# Fitting a nanobody to an acidic, aromatic surface

This site on a GOLD domain-containing protein from Cytophagales mixes carboxylates with aromatic rings. A binder must cover the rings while compensating any charged groups it strips of water.

Target: MTQAFNVSTEGVLVLCTQAGLKGYYQDKTFDYDYPEGILPLINQGIALAITTESGDVVCLKVTFDTPSDVSSFQDLGTYQIQVQAENTLLFLDHATFTQICDWHKGDISKYEFDETYNPKVTLEDVPAGWYQVTVYGQTLDEFEEKECYIEMILIFTPINHQTNLKIKDIAAI

Starting nanobody: QVQLQESGGGLVQAGGSLRLSCAASGSTLSNKRVTWYRQAPGKQREWVATMYMDGGLSYASSVEGRFTLSRDNAKNTVYLQMNSLKPEDTAVYYCNLYEFAKFYWGQGTQVTVSS

The two are predicted to dock like this:
């Protein structure tokens, strides 16, 4: 199964879980320091993040299949994500992610998305469970052909439980 | 260092208009995400409107059709034109700049709409 999206970032691409954000921020305040503020969420399987240039558009491909060729791609790291229910994973830019976390205590349902300029991008048909997520990316010299500046592939592999993952920094492309 | 200064607030009768300004120093506002928020006493901050990096504009449903964003790059200033004001628009209005992993806030400007 493969899904494709075009997502405008504003310097950071975030993938996160609705239930994870809401649960985490019920009794915590948002830490505005980057990357320090998001690292606890990453290491708890609530989010992953990739640093991009400001104003980048990313062509995302999400798959459960082994990719045929990633030799031209940069390895942007391996993450773990816990999916609590179907249709609960979202791609967000960092500004939107921060607003949800700080202003709405992590409750994505309270944020007003804009269909044209800030659409809600939900990853569909991912069953509940733990996943290893391996991220590959490459920059493109020309926007015109692909309508994006970066190609990214996220590879989901089901796993039985979280391992002791300790991410200390955020990959950049 | 980045600094934002809001201005243009005041007291106005319901149905009236105000234009708020957010002037920046230490960074440019062009091609950056600039957002207006408001906060009434005892309430959480509420999103009002966003100017996106590509020039796109979006508005909260409570203000759409009444409020309009614009920008003057020569003055490094973003404007919020507020028309058909209602008592429920009473709040301190804050301008916010997102610049690569950081948010910058102004001090706010008070808008009071009397019935």

The structures here are computed, so every effect on binding is a prediction, not a measurement. Numbering is sequential along each chain, and substitutions are always in the binder. Each mutant is built on, and compared with, the best design so far.

## 1. Arg33 to Gln, Asp54 to Tyr

Q: Arg33 in CDR1 forms salt bridges with target Glu10 and Asp93, while Asp54 in CDR2 grazes target Tyr117. Do these substitutions make a weaker binder?

A: Yes, a far weaker one is predicted, with no reliable placement. Neutral glutamine may leave the acids uncompensated.

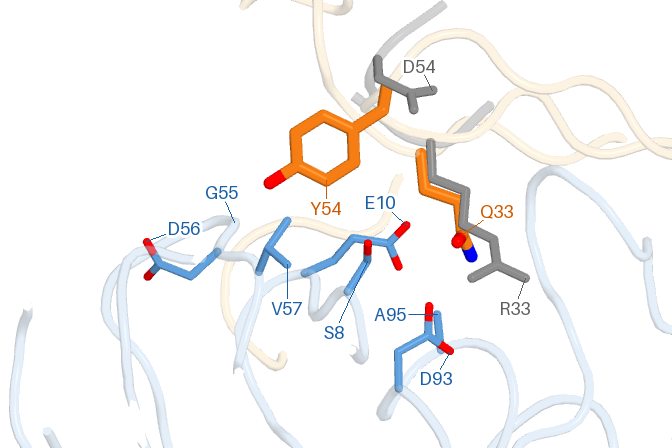
Arg33 to Gln and Asp54 to Tyr (old gray, new orange), with target Glu10, Asp56 and Asp93 (blue). The close-ups each come from a single predicted structure, whose polar contacts are dashed; the text counts only contacts that most of the models share.

## 2. Arg33 to Lys, Ser58 to Glu

Q: Arg33 also hydrogen-bonds to target Thr96 and Tyr111, and Ser58 in CDR2 touches target Asp114. Would this mutant bind differently?

A: Yes, much more weakly in the model, which cannot place it confidently. Lysine may lack arginine's hydrogen-bonding geometry, or glutamate may repel target Asp114.

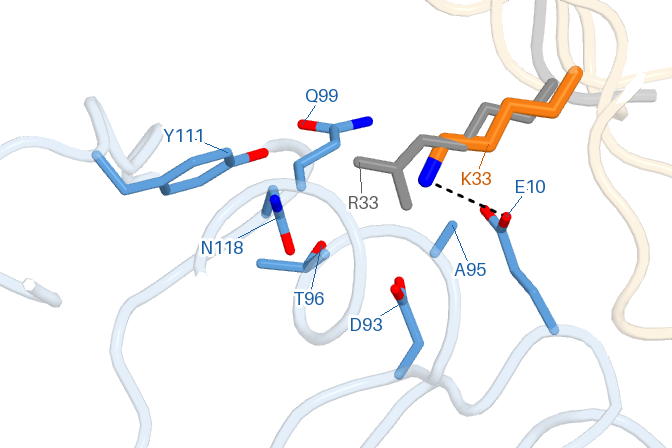
Arg33 to Lys, with target Glu10, Asp93 and Thr96.

## 3. Arg33 to Gln, Gly56 to Phe, Ser58 to Lys, Ala101 to His

Q: Alongside the contacts of Arg33 and Ser58, Gly56 in CDR2 skims target Tyr117, and Ala101 in CDR3 meets target Tyr34. Do these substitutions favour binding or disfavour it?

A: They strongly disfavour predicted binding, and no convincing complex forms. Losing Arg33 is again a suspect.

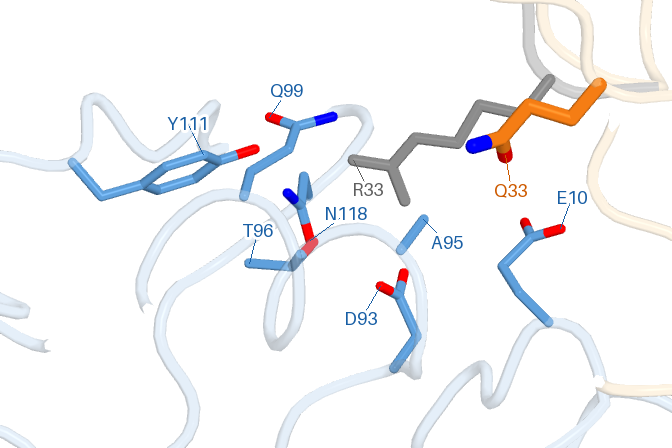
Arg33 to Gln, with target Glu10, Asp93 and Tyr111.

## 4. Arg33 to Tyr, Met53 to Asn, Ser58 to Arg, Tyr98 to Trp

Q: Arg33, Met53 in CDR2 and Tyr98 in CDR3 all touch target Glu10, while Ser58 meets target Asp114. Is this mutant an upgrade?

A: No, a large predicted downgrade, without a dependable binding mode. Bulkier rings might crowd target Glu10.

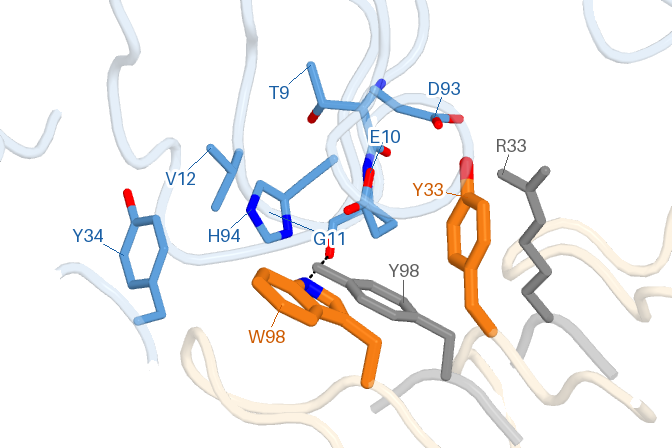
Arg33 to Tyr and Tyr98 to Trp, with target Glu10, Asp93 and His94.

## 5. Arg33 to Trp, Met53 to Arg

Q: Both original residues contact target Glu10, and Met53 also lies against target Ser54 and Gly55. Does replacing them weaken binding?

A: Yes, predicted binding falls sharply and placement is uncertain. Arginine at 53 apparently cannot stand in for Arg33.

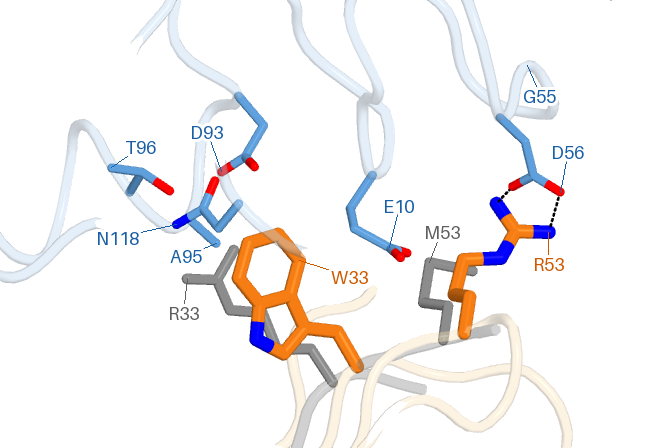
Arg33 to Trp and Met53 to Arg, with target Glu10, Asp56 and Asp93.

## 6. Tyr52 to Gln, Phe103 to Met

Q: Tyr52 in CDR2 rests on target Tyr117 and Asn118, and Phe103 in CDR3 on target Tyr32, Ala95 and Thr98. Might this mutant be a weaker binder?

A: Yes, far weaker by prediction, with no trustworthy complex. Flexible chains may replace flat rings poorly here. The starting design remains the best so far.

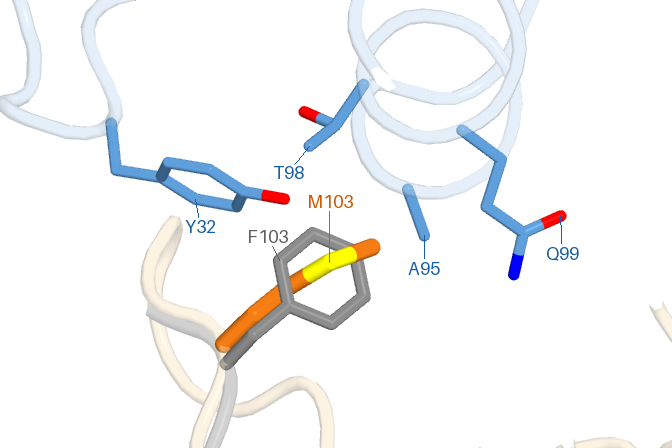
Phe103 to Met, with target Tyr32, Ala95 and Thr98.

## 7. Leu57 to Met, Phe103 to Tyr

Q: Leu57 in CDR2 brushes target Asp114 and Tyr117, while Phe103 leans on target Tyr32, Ala95 and Thr98. Would binding change?

A: Yes, it is predicted to be much stronger, and both substitutions are kept. Tyr103 hydrogen-bonds to the target's Thr98 and Ala95 backbone, while Met57 stays peripheral. Binder Arg45 gains a salt bridge with target Asp102, though binder Tyr98 loses its bond to the target Glu10 backbone. The new hydroxyl may help, but is not tested alone.

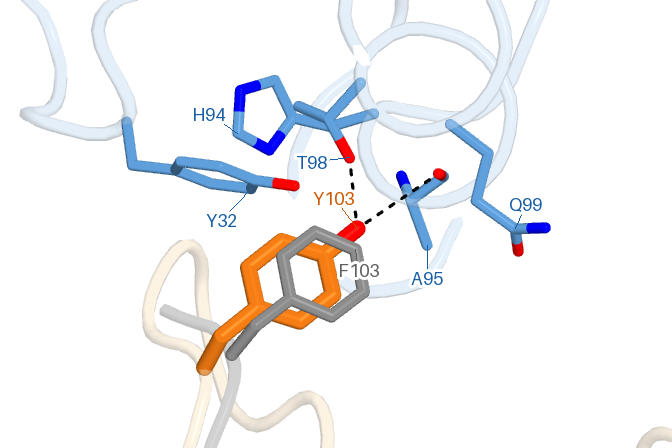
Phe103 to Tyr, with target Tyr32, Ala95 and Thr98.

## 8. Asp54 to Arg, Asn96 to Trp

Q: Asp54 hardly reaches target Tyr117, and Asn96 in CDR3 only grazes target Trp103. Is binding favoured or disfavoured?

A: Favoured, the model predicts, and both substitutions carry forward. Arg54 forms a salt bridge with target Asp56 and touches target Val57. Trp96 covers target Ala95, Thr98, Gln99 and Trp103. Complementary charge and added burial plausibly outweigh binder Tyr103 losing its backbone partner.

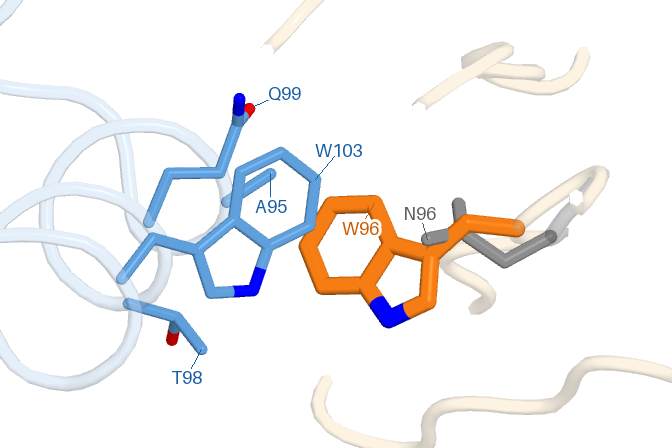
Asn96 to Trp, with target Ala95, Thr98, Gln99 and Trp103.

## 9. Tyr52 to Met, Arg54 to Asn

Q: Tyr52 lies against target Tyr117 and Asn118, and Arg54 pairs with target Asp56. Is replacing them an upgrade?

A: No, a predicted downgrade. Met52 keeps the same partners, but Asn54 makes no lasting contact, so the lost salt bridge may contribute.

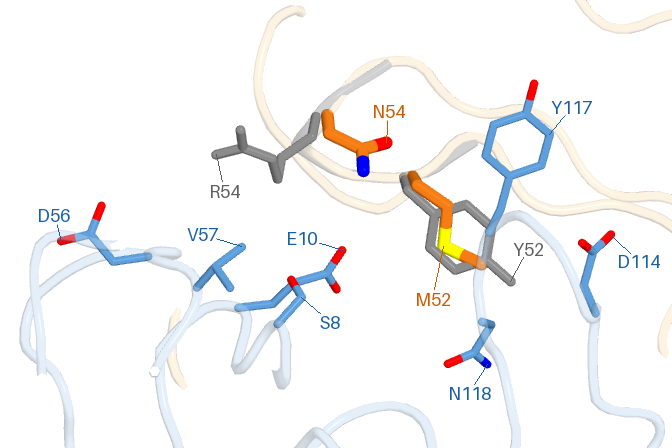
Tyr52 to Met and Arg54 to Asn, with target Asp56, Tyr117 and Asn118.

## 10. Tyr52 to Val, Ala101 to Glu

Q: Tyr52 meets target Tyr117 and Asn118, and Ala101 meets target Tyr34. Do these substitutions weaken binding?

A: Yes, greatly, in the model. Val52 scarcely reaches the target, while Glu101 still touches target Tyr34. Lost packing and extra negative charge against an acidic target could both hurt.

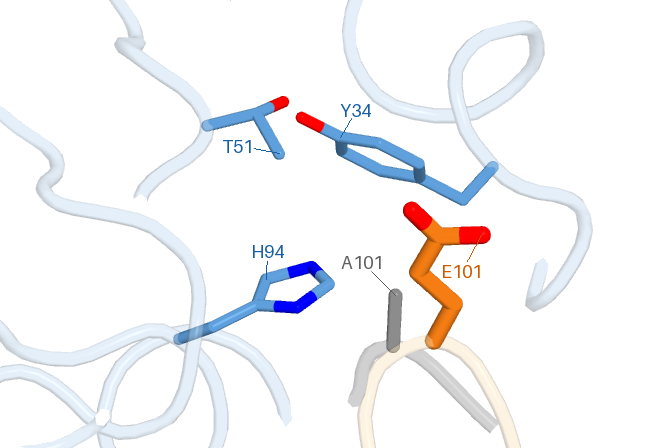
Ala101 to Glu, with target Tyr34, Thr51 and His94.

## 11. Arg54 to Glu, Met57 to Ile, Phe100 to Tyr, Tyr103 to Arg

Q: Arg54 pairs with target Asp56, Met57 skims target Tyr117, Phe100 in CDR3 touches target Gly11 and Thr51, and Tyr103 now hydrogen-bonds to target His94 and Thr98. Is this mutant a weaker binder?

A: Yes, it is computed to be far weaker. Glu54 loses the salt bridge, Ile57 stays peripheral, Tyr100 reaches target Glu53 and Ser54, and Arg103 bonds to the target Tyr32 backbone. Charge reversal near target Asp56 is one plausible cause.

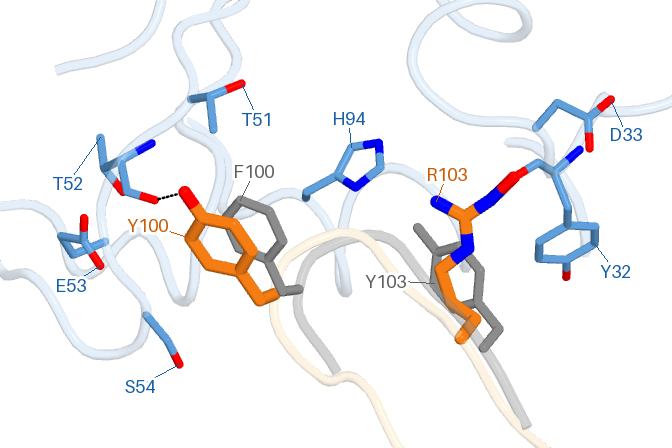
Tyr103 to Arg and Phe100 to Tyr, with target Tyr32, Glu53 and Ser54.

## 12. Met53 to Ala, Gly55 to Pro, Met57 to Leu, Tyr103 to Phe

Q: Met53 makes a backbone hydrogen bond with target Glu10, and binder Gly55 in CDR2 has no stable partner. Met57 skims target Tyr117, and Tyr103 bonds to target His94 and Thr98. Would this mutant bind differently?

A: Yes, more strongly by prediction. It becomes the best design so far, despite reversing mutant 7. Ala53 keeps the backbone bond, Pro55 and Leu57 graze target Tyr117, and Phe103 trades hydrogen bonds for packing. Binder Arg54 and Ser58 gain hydrogen bonds to target Ser8 and Asp114, respectively. Proline may stiffen CDR2 usefully, though no substitution earns individual credit.

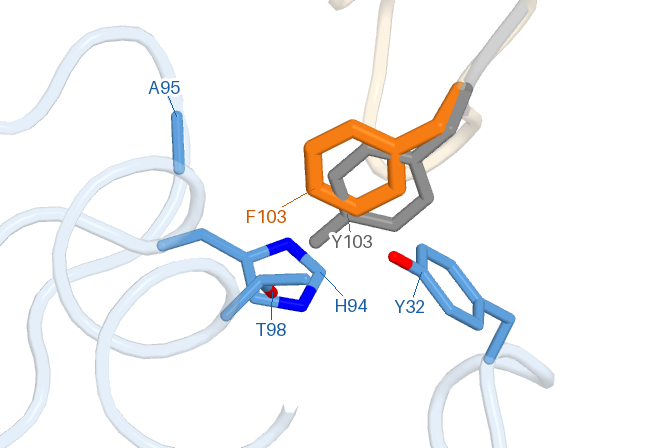
Tyr103 to Phe, with target Tyr32, His94, Ala95 and Thr98.

## 13. Arg54 to Ser, Phe100 to Ser

Q: Arg54 now contacts target Ser8 and Val57, and Phe100 touches target Ser54. Does shortening both favour binding or disfavour it?

A: It disfavours modelled binding. Neither new serine holds a contact, probably for lack of reach.

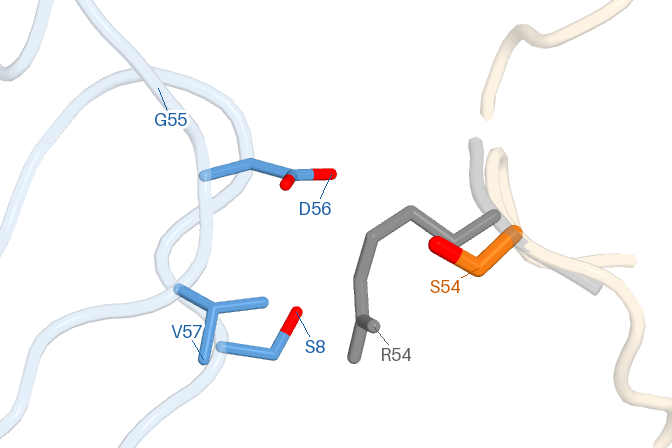
Arg54 to Ser, with target Ser8, Asp56 and Val57.

## 14. Tyr52 to His, Ala53 to Arg, Ser58 to Lys, Ala101 to Phe

Q: The original residues contact target Tyr117, Glu10, Asp114 and Tyr34, respectively. Is this mutant an upgrade?

A: No, a large computed downgrade. Yet Arg53 and Lys58 form salt bridges with target Asp56 and Asp114, His52 keeps its partners, and Phe101 packs more widely. Lost hydrogen bonds to target Glu10 and Ser8 may matter, but the contacts do not readily explain such a drop.

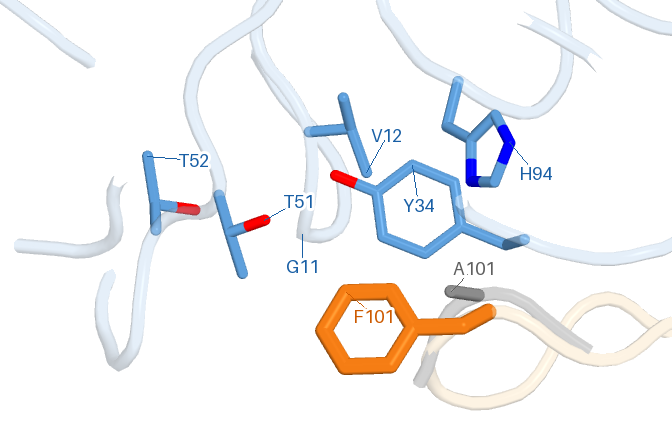
Ala101 to Phe, with target Gly11, Val12, Tyr34 and Thr51.

## 15. Gly56 to His, Leu57 to Gly, Ser58 to Met, Tyr98 to His

Q: Gly56 and Leu57 brush target Tyr117, while Ser58 and Tyr98 hydrogen-bond to target Asp114 and His94, respectively. Does replacing them weaken binding?

A: Yes, severely, according to the model, which finds no credible arrangement. Altered CDR2 shape or lost hydrogen bonds could be responsible.

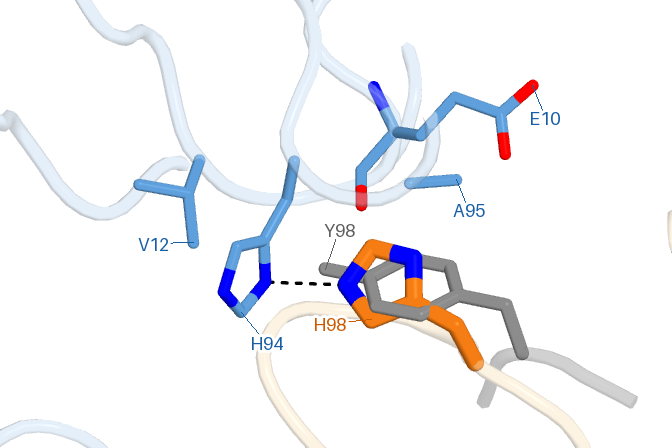
Tyr98 to His, with target Glu10, His94 and Ala95.

## 16. Arg54 to His, Tyr98 to Phe

Q: Arg54 hydrogen-bonds to target Ser8, and Tyr98 to target His94. Might these substitutions give a weaker binder?

A: Yes, a much weaker one is expected. His54 turns to target Tyr117, Phe98 keeps its packing without the hydrogen bond, and binder Arg33 loses its salt bridge with target Glu10. Packing alone seems unable to replace these polar links.

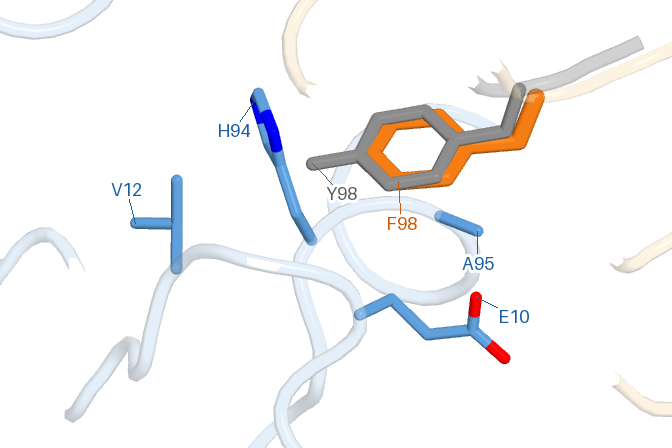
Tyr98 to Phe, with target Glu10, His94 and Ala95.

## 17. Ala53 to Arg, Pro55 to Gly, Trp96 to Asn, Ala101 to Ile

Q: Ala53 bonds to target Glu10, Pro55 grazes target Tyr117, Trp96 covers target Thr98, Gln99 and Trp103, and Ala101 meets target Tyr34. Would binding differ?

A: Yes, it is predicted to be far weaker. Arg53 pairs with target Asp56 and Ile101 reaches target His94, but binder Gly55 and Asn96 hold no contacts. Lost tryptophan packing and a looser loop may outweigh the gains.

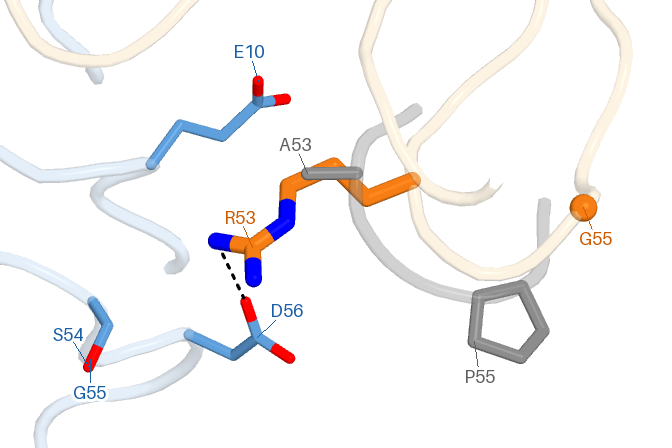
Ala53 to Arg and Pro55 to Gly, with target Glu10, Ser54 and Asp56.

## What this target wants

Mutant 12 is the best design overall, with a confidently modelled interface and far better predicted binding than the start. Its net substitutions are Met53 to Ala, Asp54 to Arg, Gly55 to Pro and Asn96 to Trp.

Final nanobody: QVQLQESGGGLVQAGGSLRLSCAASGSTLSNKRVTWYRQAPGKQREWVATMYARPGLSYASSVEGRFTLSRDNAKNTVYLQMNSLKPEDTAVYYCWLYEFAKFYWGQGTQVTVSS

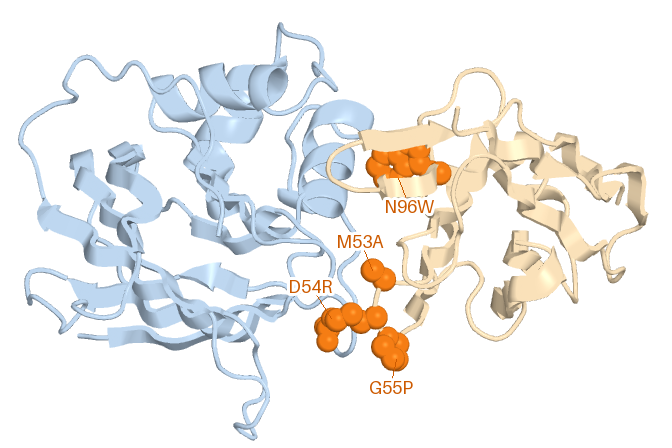
The final complex, with the target pale blue, the binder pale orange and side chains that differ from the start as orange spheres.

The predictions favour binder Arg33 against target Glu10 and Asp93, and binder Arg54 reaching toward target Ser8 and Val57. They also favour aromatic binder residues: Tyr52 on target Tyr117, Trp96 on target Trp103, Tyr98 with its hydroxyl for target His94, and Phe or Tyr at 103 beside target Tyr32. Small side chains appear to suit binder positions 53, 58 and 101, while framework Arg45 pairs with target Asp102.

The predictions disfavour mutants that replace Arg33 or Arg54, remove those rings, or add glutamate facing this acidic surface. Extra salt bridges do not guarantee improvement either. Because every mutant combines substitutions, each positional preference remains an inference.